Binder design review: CtsR

The target was the transcriptional regulator CtsR.

Target sequence: MRFKNTSDHIEAYIKAILEQSGIVELQRSQLADTFQVVPSQINYVIKTRFTESRGYLVESKRGGGGYIRIGRIEFSNHHEMLRDLLYSVDEEVSQDIYEDVLKLLFEQELLTRQEMNLLLSVATDRVLGEGASFTRANMLRQLLQEVDRKGK

Starting minibinder: SEALRVLDEIGDTVRARVEAGDVRGGARYHVESMQRVEDEDPDSLPEPAVFASMEGLFAFGNELLAIIRAQ

A model of the two together, with the target as the first chain:
């Protein structure tokens, strides 16, 4: 049974460095050579696996051979993070994005594991039905405001 | 979709060059063409079907790199 592909391997490599050093600075060409992949695969792994909604800040210079810099966001103020998240919530929120945000709140100790699991369970496409993405966006905005208002 | 058509054309062109014996030219075309696709829409995530097609092209390009290394 195949559970890993080259993209998963690249992601794991970057995450291991982040866990050890807190920051990753790499040239795209070095990653491509290390994993023996075309450069476009590196770009897409970073774009799809290291997103802001998952708590990553990616800095890169477009074009040229500049470094890619990836770090985990360390929030010094939960209010500021919650405000930034609230303003970034779109009119529609997919199930995947909703899950990413809740996992971030759990990782920041703003939700317990039980709270996260319950909120995830009632917000699936199956449960919400027609207009799920629109309803999920409203639910997420309300959740962020309630968490912020409680000061957690 | 237009994105899928573009990706299919890239794959077909690469394949044709490789079949003609120009593996290095096929690989170069692959890299340059995929870069152009990314440059045209750098900030958006592709739809699942488009992403699956791109993954197939990644695998194809990686196979060409392996062939070149063996030479």
């Amino acid at each position: 049974m195949r559970f890993k592909n080259t993209s998963d391997h690249i992601e794991a490599y970057i995450k291991a460095i982040l866990e050890q050093s807190g920051i990753v600075e790499l040239q795209r060409s070095q990653l491509a050579d290390t994993f023996q992949v075309v450069p476009s695969q590196i770009n897409y792994v970073i774009k799809t696996r290291f997103t802001e909604s998952r708590g990553y800040l990616v800095e890169s210079k477009r074009g040229g051979g500049g470094y890619i810099r990836i770090g985990r966001i360390e929030f010094s103020n939960h209010h500021e993070m919650l405000r930034d998240l609230l303003y970034s919530v779109d009119e529609e929120v997919s199930q995947d994005i909703y899950e990413d945000v809740l996992k971030l709140l759990f990782e920041q100790e703003l939700l317990t594991r039980q709270e996260m699991n319950l909120l995830l369970s009632v917000a699936t496409d199956r449960v919400l039905g027609e207009g799920a993405s629109f309803t999920r966006a409203n639910m997420l905005r309300q959740l962020l405001q309630e968490v912020d208002r409680k000061g957690k | 979709s237009e994105a899928l058509r573009v990706l299919d054309e890239i794959g077909d062109t690469v394949r044709a060059r490789v079949e003609a014996g120009d593996v290095r030219g096929g690989a170069r075309y692959h890299v340059e063409s995929m870069q152009r696709v990314e440059d045209e829409d750098p900030d958006s995530l592709p739809e699942p079907a488009v992403f699956a097609s791109m993954e197939g092209l990644f695998a194809f390009g990686n196979e060409l790199l392996a062939i070149i290394r063996a030479q």

All structures and binding outcomes here were predicted by computation, and none was measured experimentally.

1. The first round made V31D in the starting design, the initial reference. The binder's Val31, in helix 2, rested against target Pro39. We would expect this variant to bind far more weakly than the reference. No reliable complex emerged, perhaps because a charge replaced a nonpolar contact without finding a partner in this background.

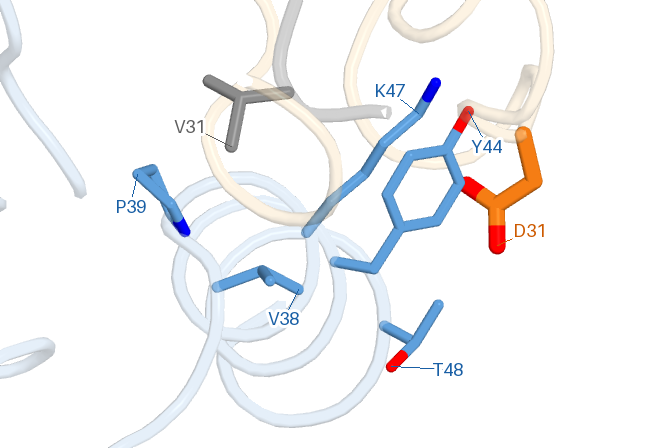
V31D overlaid on the reference pose, with the old side chain gray, the new one orange and target residues, including Val38 and Pro39, blue. Each close-up shows one of several predicted models, with close polar atoms joined by dashes; the text goes by what most predictions agree on, which may be fewer bonds.

2. P46W+R69L changed the binder's loop residue Pro46, which touched target Tyr44, and helix 3's Arg69, which touched target Gln36. Predicted binding showed a large loss relative to the reference. The binder could not be placed with confidence. Tryptophan may have crowded the loop, but its effect was not separated from the leucine's.

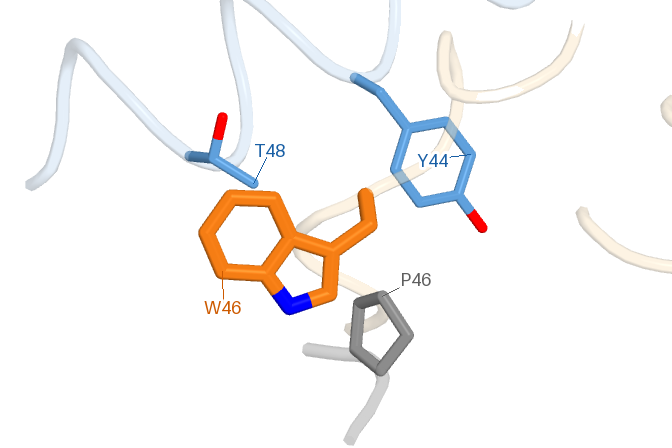
P46W on the reference pose, beside target Tyr44 and Thr48.

3. D39A removed a helix 2 carboxylate that formed a salt bridge with target Arg62. In the modelled complex, this was a strongly affinity-reducing mutation. With no dependable pose to inspect, one could only infer that this reference relied on the charge pair.

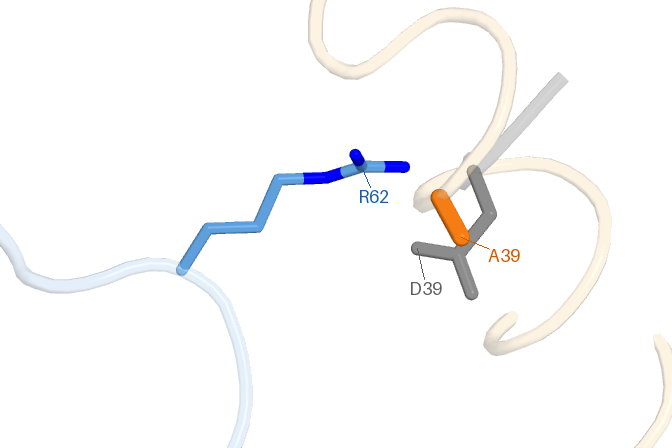
D39A on the reference pose, with target Arg62.

4. L45E+R69H replaced the loop leucine lying against target Lys47 and Thr48, and the arginine next to target Gln36. The variant's predicted affinity fell sharply. Its docking was uncertain. Losing the leucine's nonpolar surface was a plausible cost, though the histidine could also have contributed.

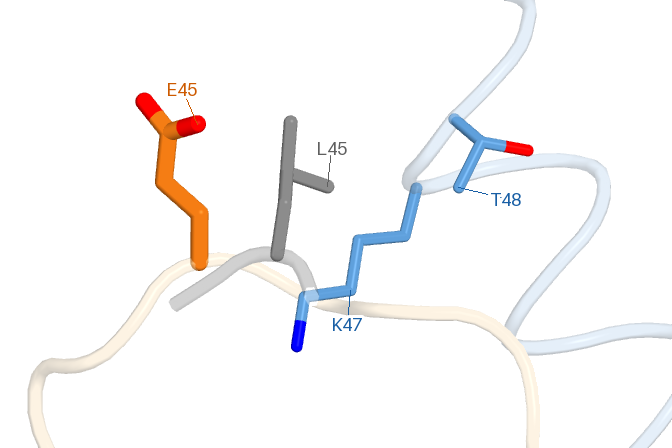
L45E on the reference pose, near target Lys47 and Thr48.

5. D39P+P46V altered the binder's salt bridge partner for target Arg62 and its loop contact with target Tyr44. Binding was expected to be much weaker than the reference's. No convincing arrangement was found. Adding proline to a helix while removing one from a loop may have disturbed the backbone as well as those contacts.

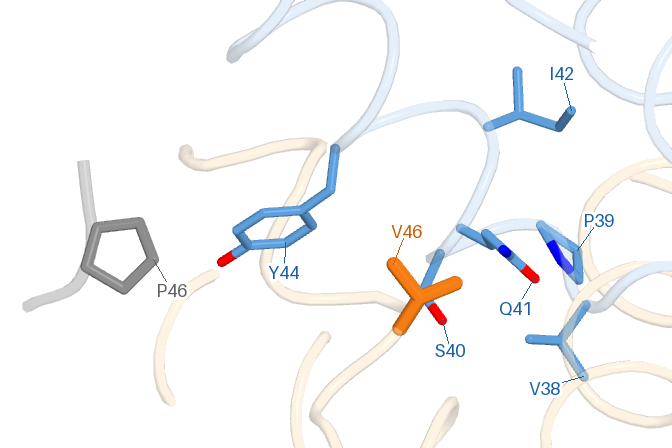
P46V on the reference pose, with target Ser40, Gln41 and Tyr44.

6. D43E+S44D changed neighbours in the binder's loop: Asp43 grazed target Lys47, and Ser44 hydrogen-bonded to it through the backbone. The computed result was a large loss of binding. The complex was unresolved, and the old contacts did not explain why, since neither mutation removed backbone atoms.

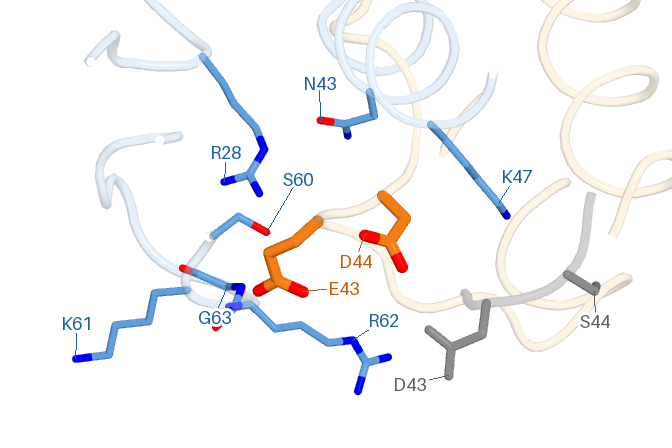
D43E+S44D on the reference pose, with target Asn43, Lys47 and Arg62.

7. V31D+E38I changed two helix 2 residues. Val31 touched target Pro39, while Glu38 hydrogen-bonded to target Asn43 and lay against both it and Tyr44. The pair was predicted to enhance affinity and became the reference. Binder Asp31 kept the Pro39 contact and hydrogen-bonded to the backbone and side chain of target Ser40. Ile38 packed against target Ser40 and Tyr44, with its backbone bonding to Lys47. Binder Gln35 engaged target Asn43, and binder Phe58 reached target Val38. The binder gave up His30's contact with Val38, Asp39's salt bridge and Ser44's backbone bond. Since V31D alone had fared badly, isoleucine apparently changed its setting, perhaps by removing a nearby negative charge and reseating the helix. E38I was never tried alone.

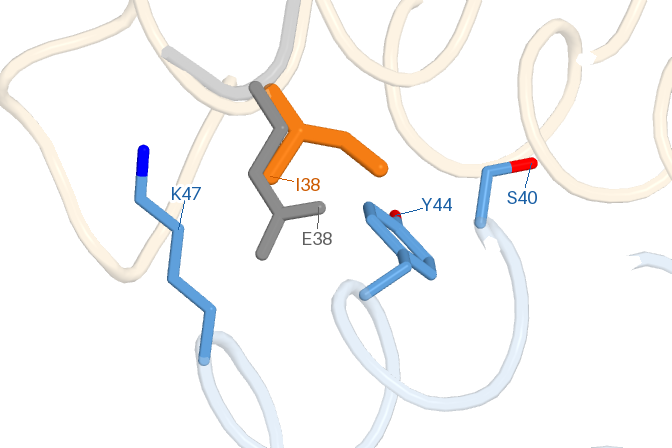
E38I with the old binder laid onto the new pose, beside target Ser40, Tyr44 and Lys47.

8. S44E+E55T changed binder Ser44, now without a stable target contact, and helix 3's Glu55, which hydrogen-bonded to target Ser7. Predicted affinity decreased. Neither new residue made a lasting contact. Threonine was probably too short to reach Ser7, although the added loop charge could also have mattered.

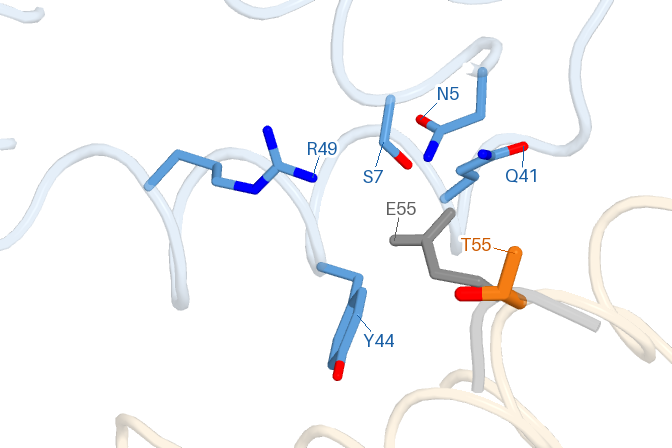
E55T near target Asn5, Ser7 and Tyr44.

9. P46L+F58Q replaced a proline that only brushed target Tyr44 and Thr48, and a helix 3 phenylalanine nestled among target Val38, Ser40, Gln41 and Tyr44. We would expect far weaker binding than the reference's. Binder Gln58 retained only the Gln41 and Tyr44 contacts, and Leu46 held none consistently. Some packing appeared elsewhere, but binder Ile38 and Asp41 lost their backbone bonds to target Lys47, and Glu55 its bond to target Ser7. Losing the broad aromatic ring was the likelier cause, though it was not isolated.

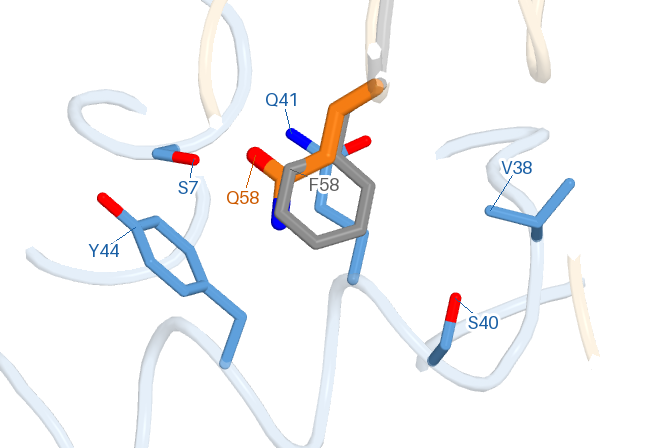
F58Q among target Val38, Ser40, Gln41 and Tyr44.

10. D41L replaced a loop aspartate whose backbone hydrogen-bonded to target Lys47. Modelled binding suffered a large loss against the reference. No trustworthy pose resulted. The backbone contact did not account for this, but leucine's particular shape may have suited the loop poorly.

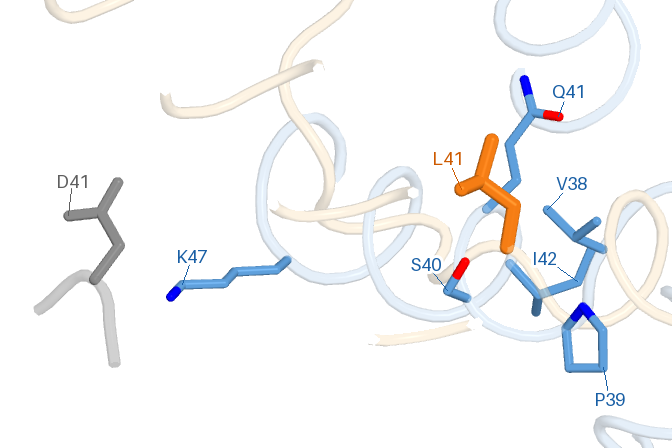
D41L on the reference pose, with target Ser40, Gln41 and Lys47.

11. E55Y+L65M changed helix 3 at its hydrogen bond to target Ser7 and its nonpolar contact with target Val37. The combination was computed to reduce affinity greatly. Binder Tyr55 lay against target Ser7 and Tyr44 without the hydrogen bond, and Met65 merely skimmed target Val38. Binder Asp39 regained its salt bridge with target Arg62, which apparently could not offset the changes along helix 3.

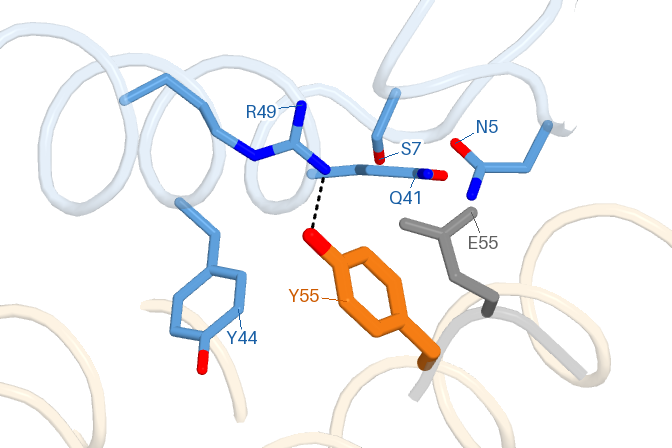
E55Y beside target Asn5, Ser7 and Tyr44.

12. H30T+F58L changed helix 2's His30, in marginal contact with target Val38, and the phenylalanine spanning target Val38, Ser40, Gln41 and Tyr44. Expected affinity dropped steeply. The binder found no well-defined position. Together with round 9, this suggested that position 58 needed more than a smaller side chain could offer, although both rounds carried a second mutation.

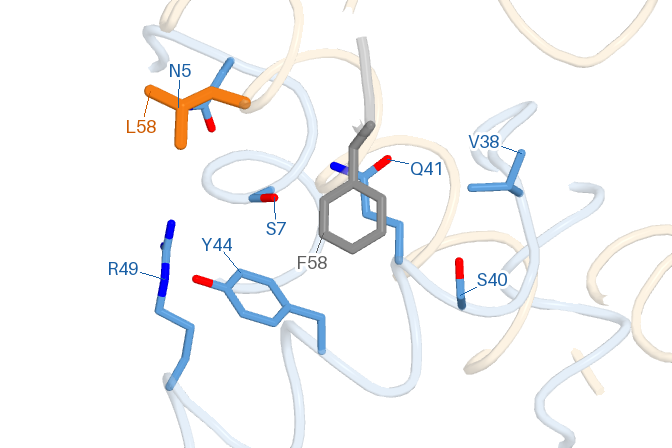
F58L on the reference pose, among target Val38, Ser40, Gln41 and Tyr44.

13. Q35E+S44D changed helix 2's Gln35, which touched and hydrogen-bonded to target Asn43, and the unengaged loop serine. The variant was expected to bind much less tightly than the reference. Its placement was unreliable. Glutamate lacks glutamine's hydrogen-bond donor, and either that or two more negative charges on an acidic stretch could have been responsible.

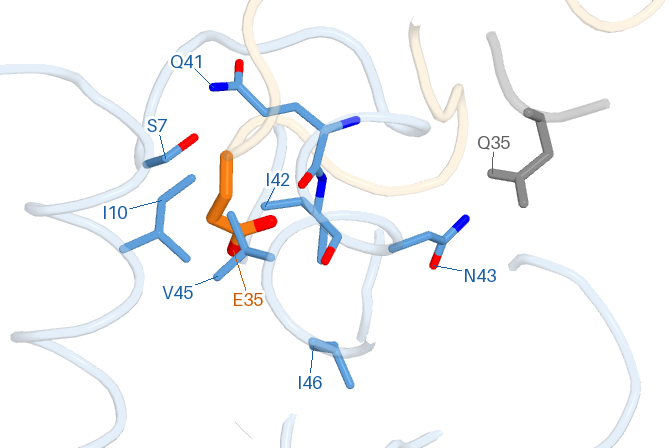
Q35E on the reference pose, near target Gln41, Ile42 and Asn43.

14. H30F+M54A replaced the histidine at the edge of target Val38 and a helix 3 methionine resting on target Tyr44. The prediction was a heavy loss of binding. New contacts could not be assigned confidently. Alanine probably left the tyrosine less covered, but added bulk at position 30 was another possible cause.

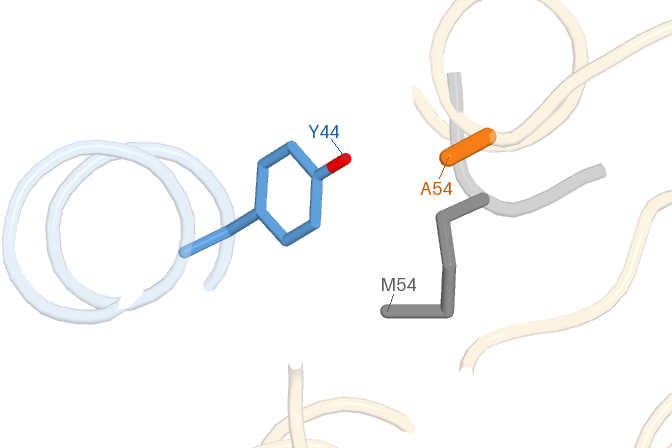
M54A beside target Tyr44.

15. D31E+D41M changed the aspartate that touched target Pro39 and bonded to Ser40, and the one whose backbone bonded to target Lys47. The pair was modelled as affinity-enhancing and was carried forward. Binder Glu31 kept both Ser40 hydrogen bonds and now packed against target Val38 and Ser40. Met41 kept the backbone bond and added packing against target Tyr44 and Lys47. Binder Asp43 gained a salt bridge to that lysine, while binder Phe51 and Phe58 eased away from target Tyr44 and Val38, respectively. Flexible, unbranched methionine may have fitted where leucine had not, but neither mutation could be credited alone.

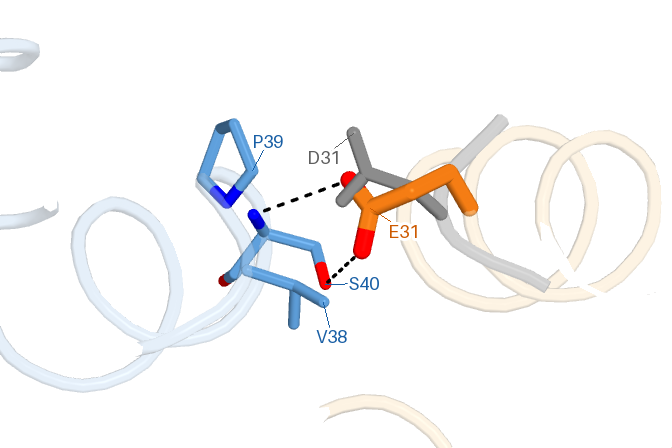
D31E with target Val38, Pro39 and Ser40.

16. F51A trimmed a helix 3 phenylalanine that made only glancing contact with target Asn5, Tyr44 and Arg49. Predicted affinity increased, and the variant became the reference. Binder Ala51 only grazed target Tyr44, so its contacts did not explain the gain. Removing an underused ring may have let neighbouring residues settle better.

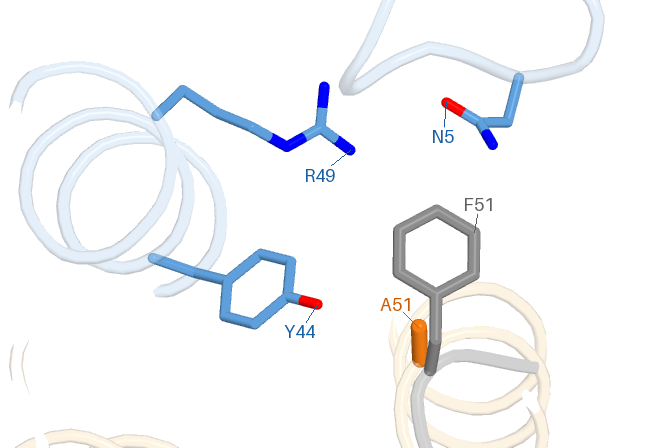
F51A near target Asn5, Tyr44 and Arg49.

The best design came from round 16 and carried V31E+E38I+D41M+F51A relative to the start. It was predicted to bind far better than the starting design, with a confidently modelled interface.

Final sequence: SEALRVLDEIGDTVRARVEAGDVRGGARYHEESMQRVIDEMPDSLPEPAVAASMEGLFAFGNELLAIIRAQ

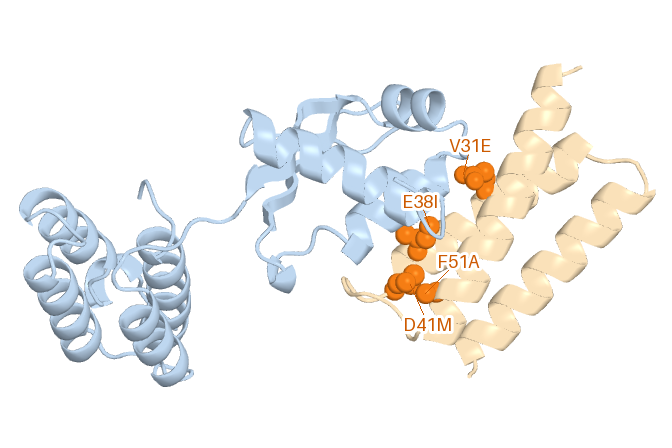
The final complex, with the target pale blue, the binder pale orange and side chains that differ from the start as orange spheres.

The predictions favored nonpolar cover around target Tyr44, supplied by binder Ile38, Met41, Pro46, Met54 and Phe58, with an aromatic ring at 58 also spanning target Ser40 and Gln41. Binder Leu65 covered target Val37 and Val38, and binder Leu45 lay against target Arg49 and Arg54.

Around that patch, the favored design used well-placed polar groups. A carboxylate at binder position 31 bonded to target Ser40, but appeared in improved designs only alongside Ile38. The binder's amides Gln35 and Asn62 met target Asn43 and Gln41, respectively, and Asn62 also bonded to the target's Val38 backbone. Binder Glu55 reached target Ser7, and binder Arg69 reached target Asp33 and Gln36. Target Lys47 was held by binder Asp43 and the backbone at positions 38, 39 and 41.

The predictions preferred alanine to phenylalanine at binder position 51, and disfavored alanine at 39 and leucine at 41 in the backgrounds tested. On the less direct evidence of paired mutations, they also argued against shrinking the binder's Met54 or Phe58, giving up Glu55's hydrogen bond, or adding acidic side chains at 35, 44 or 45.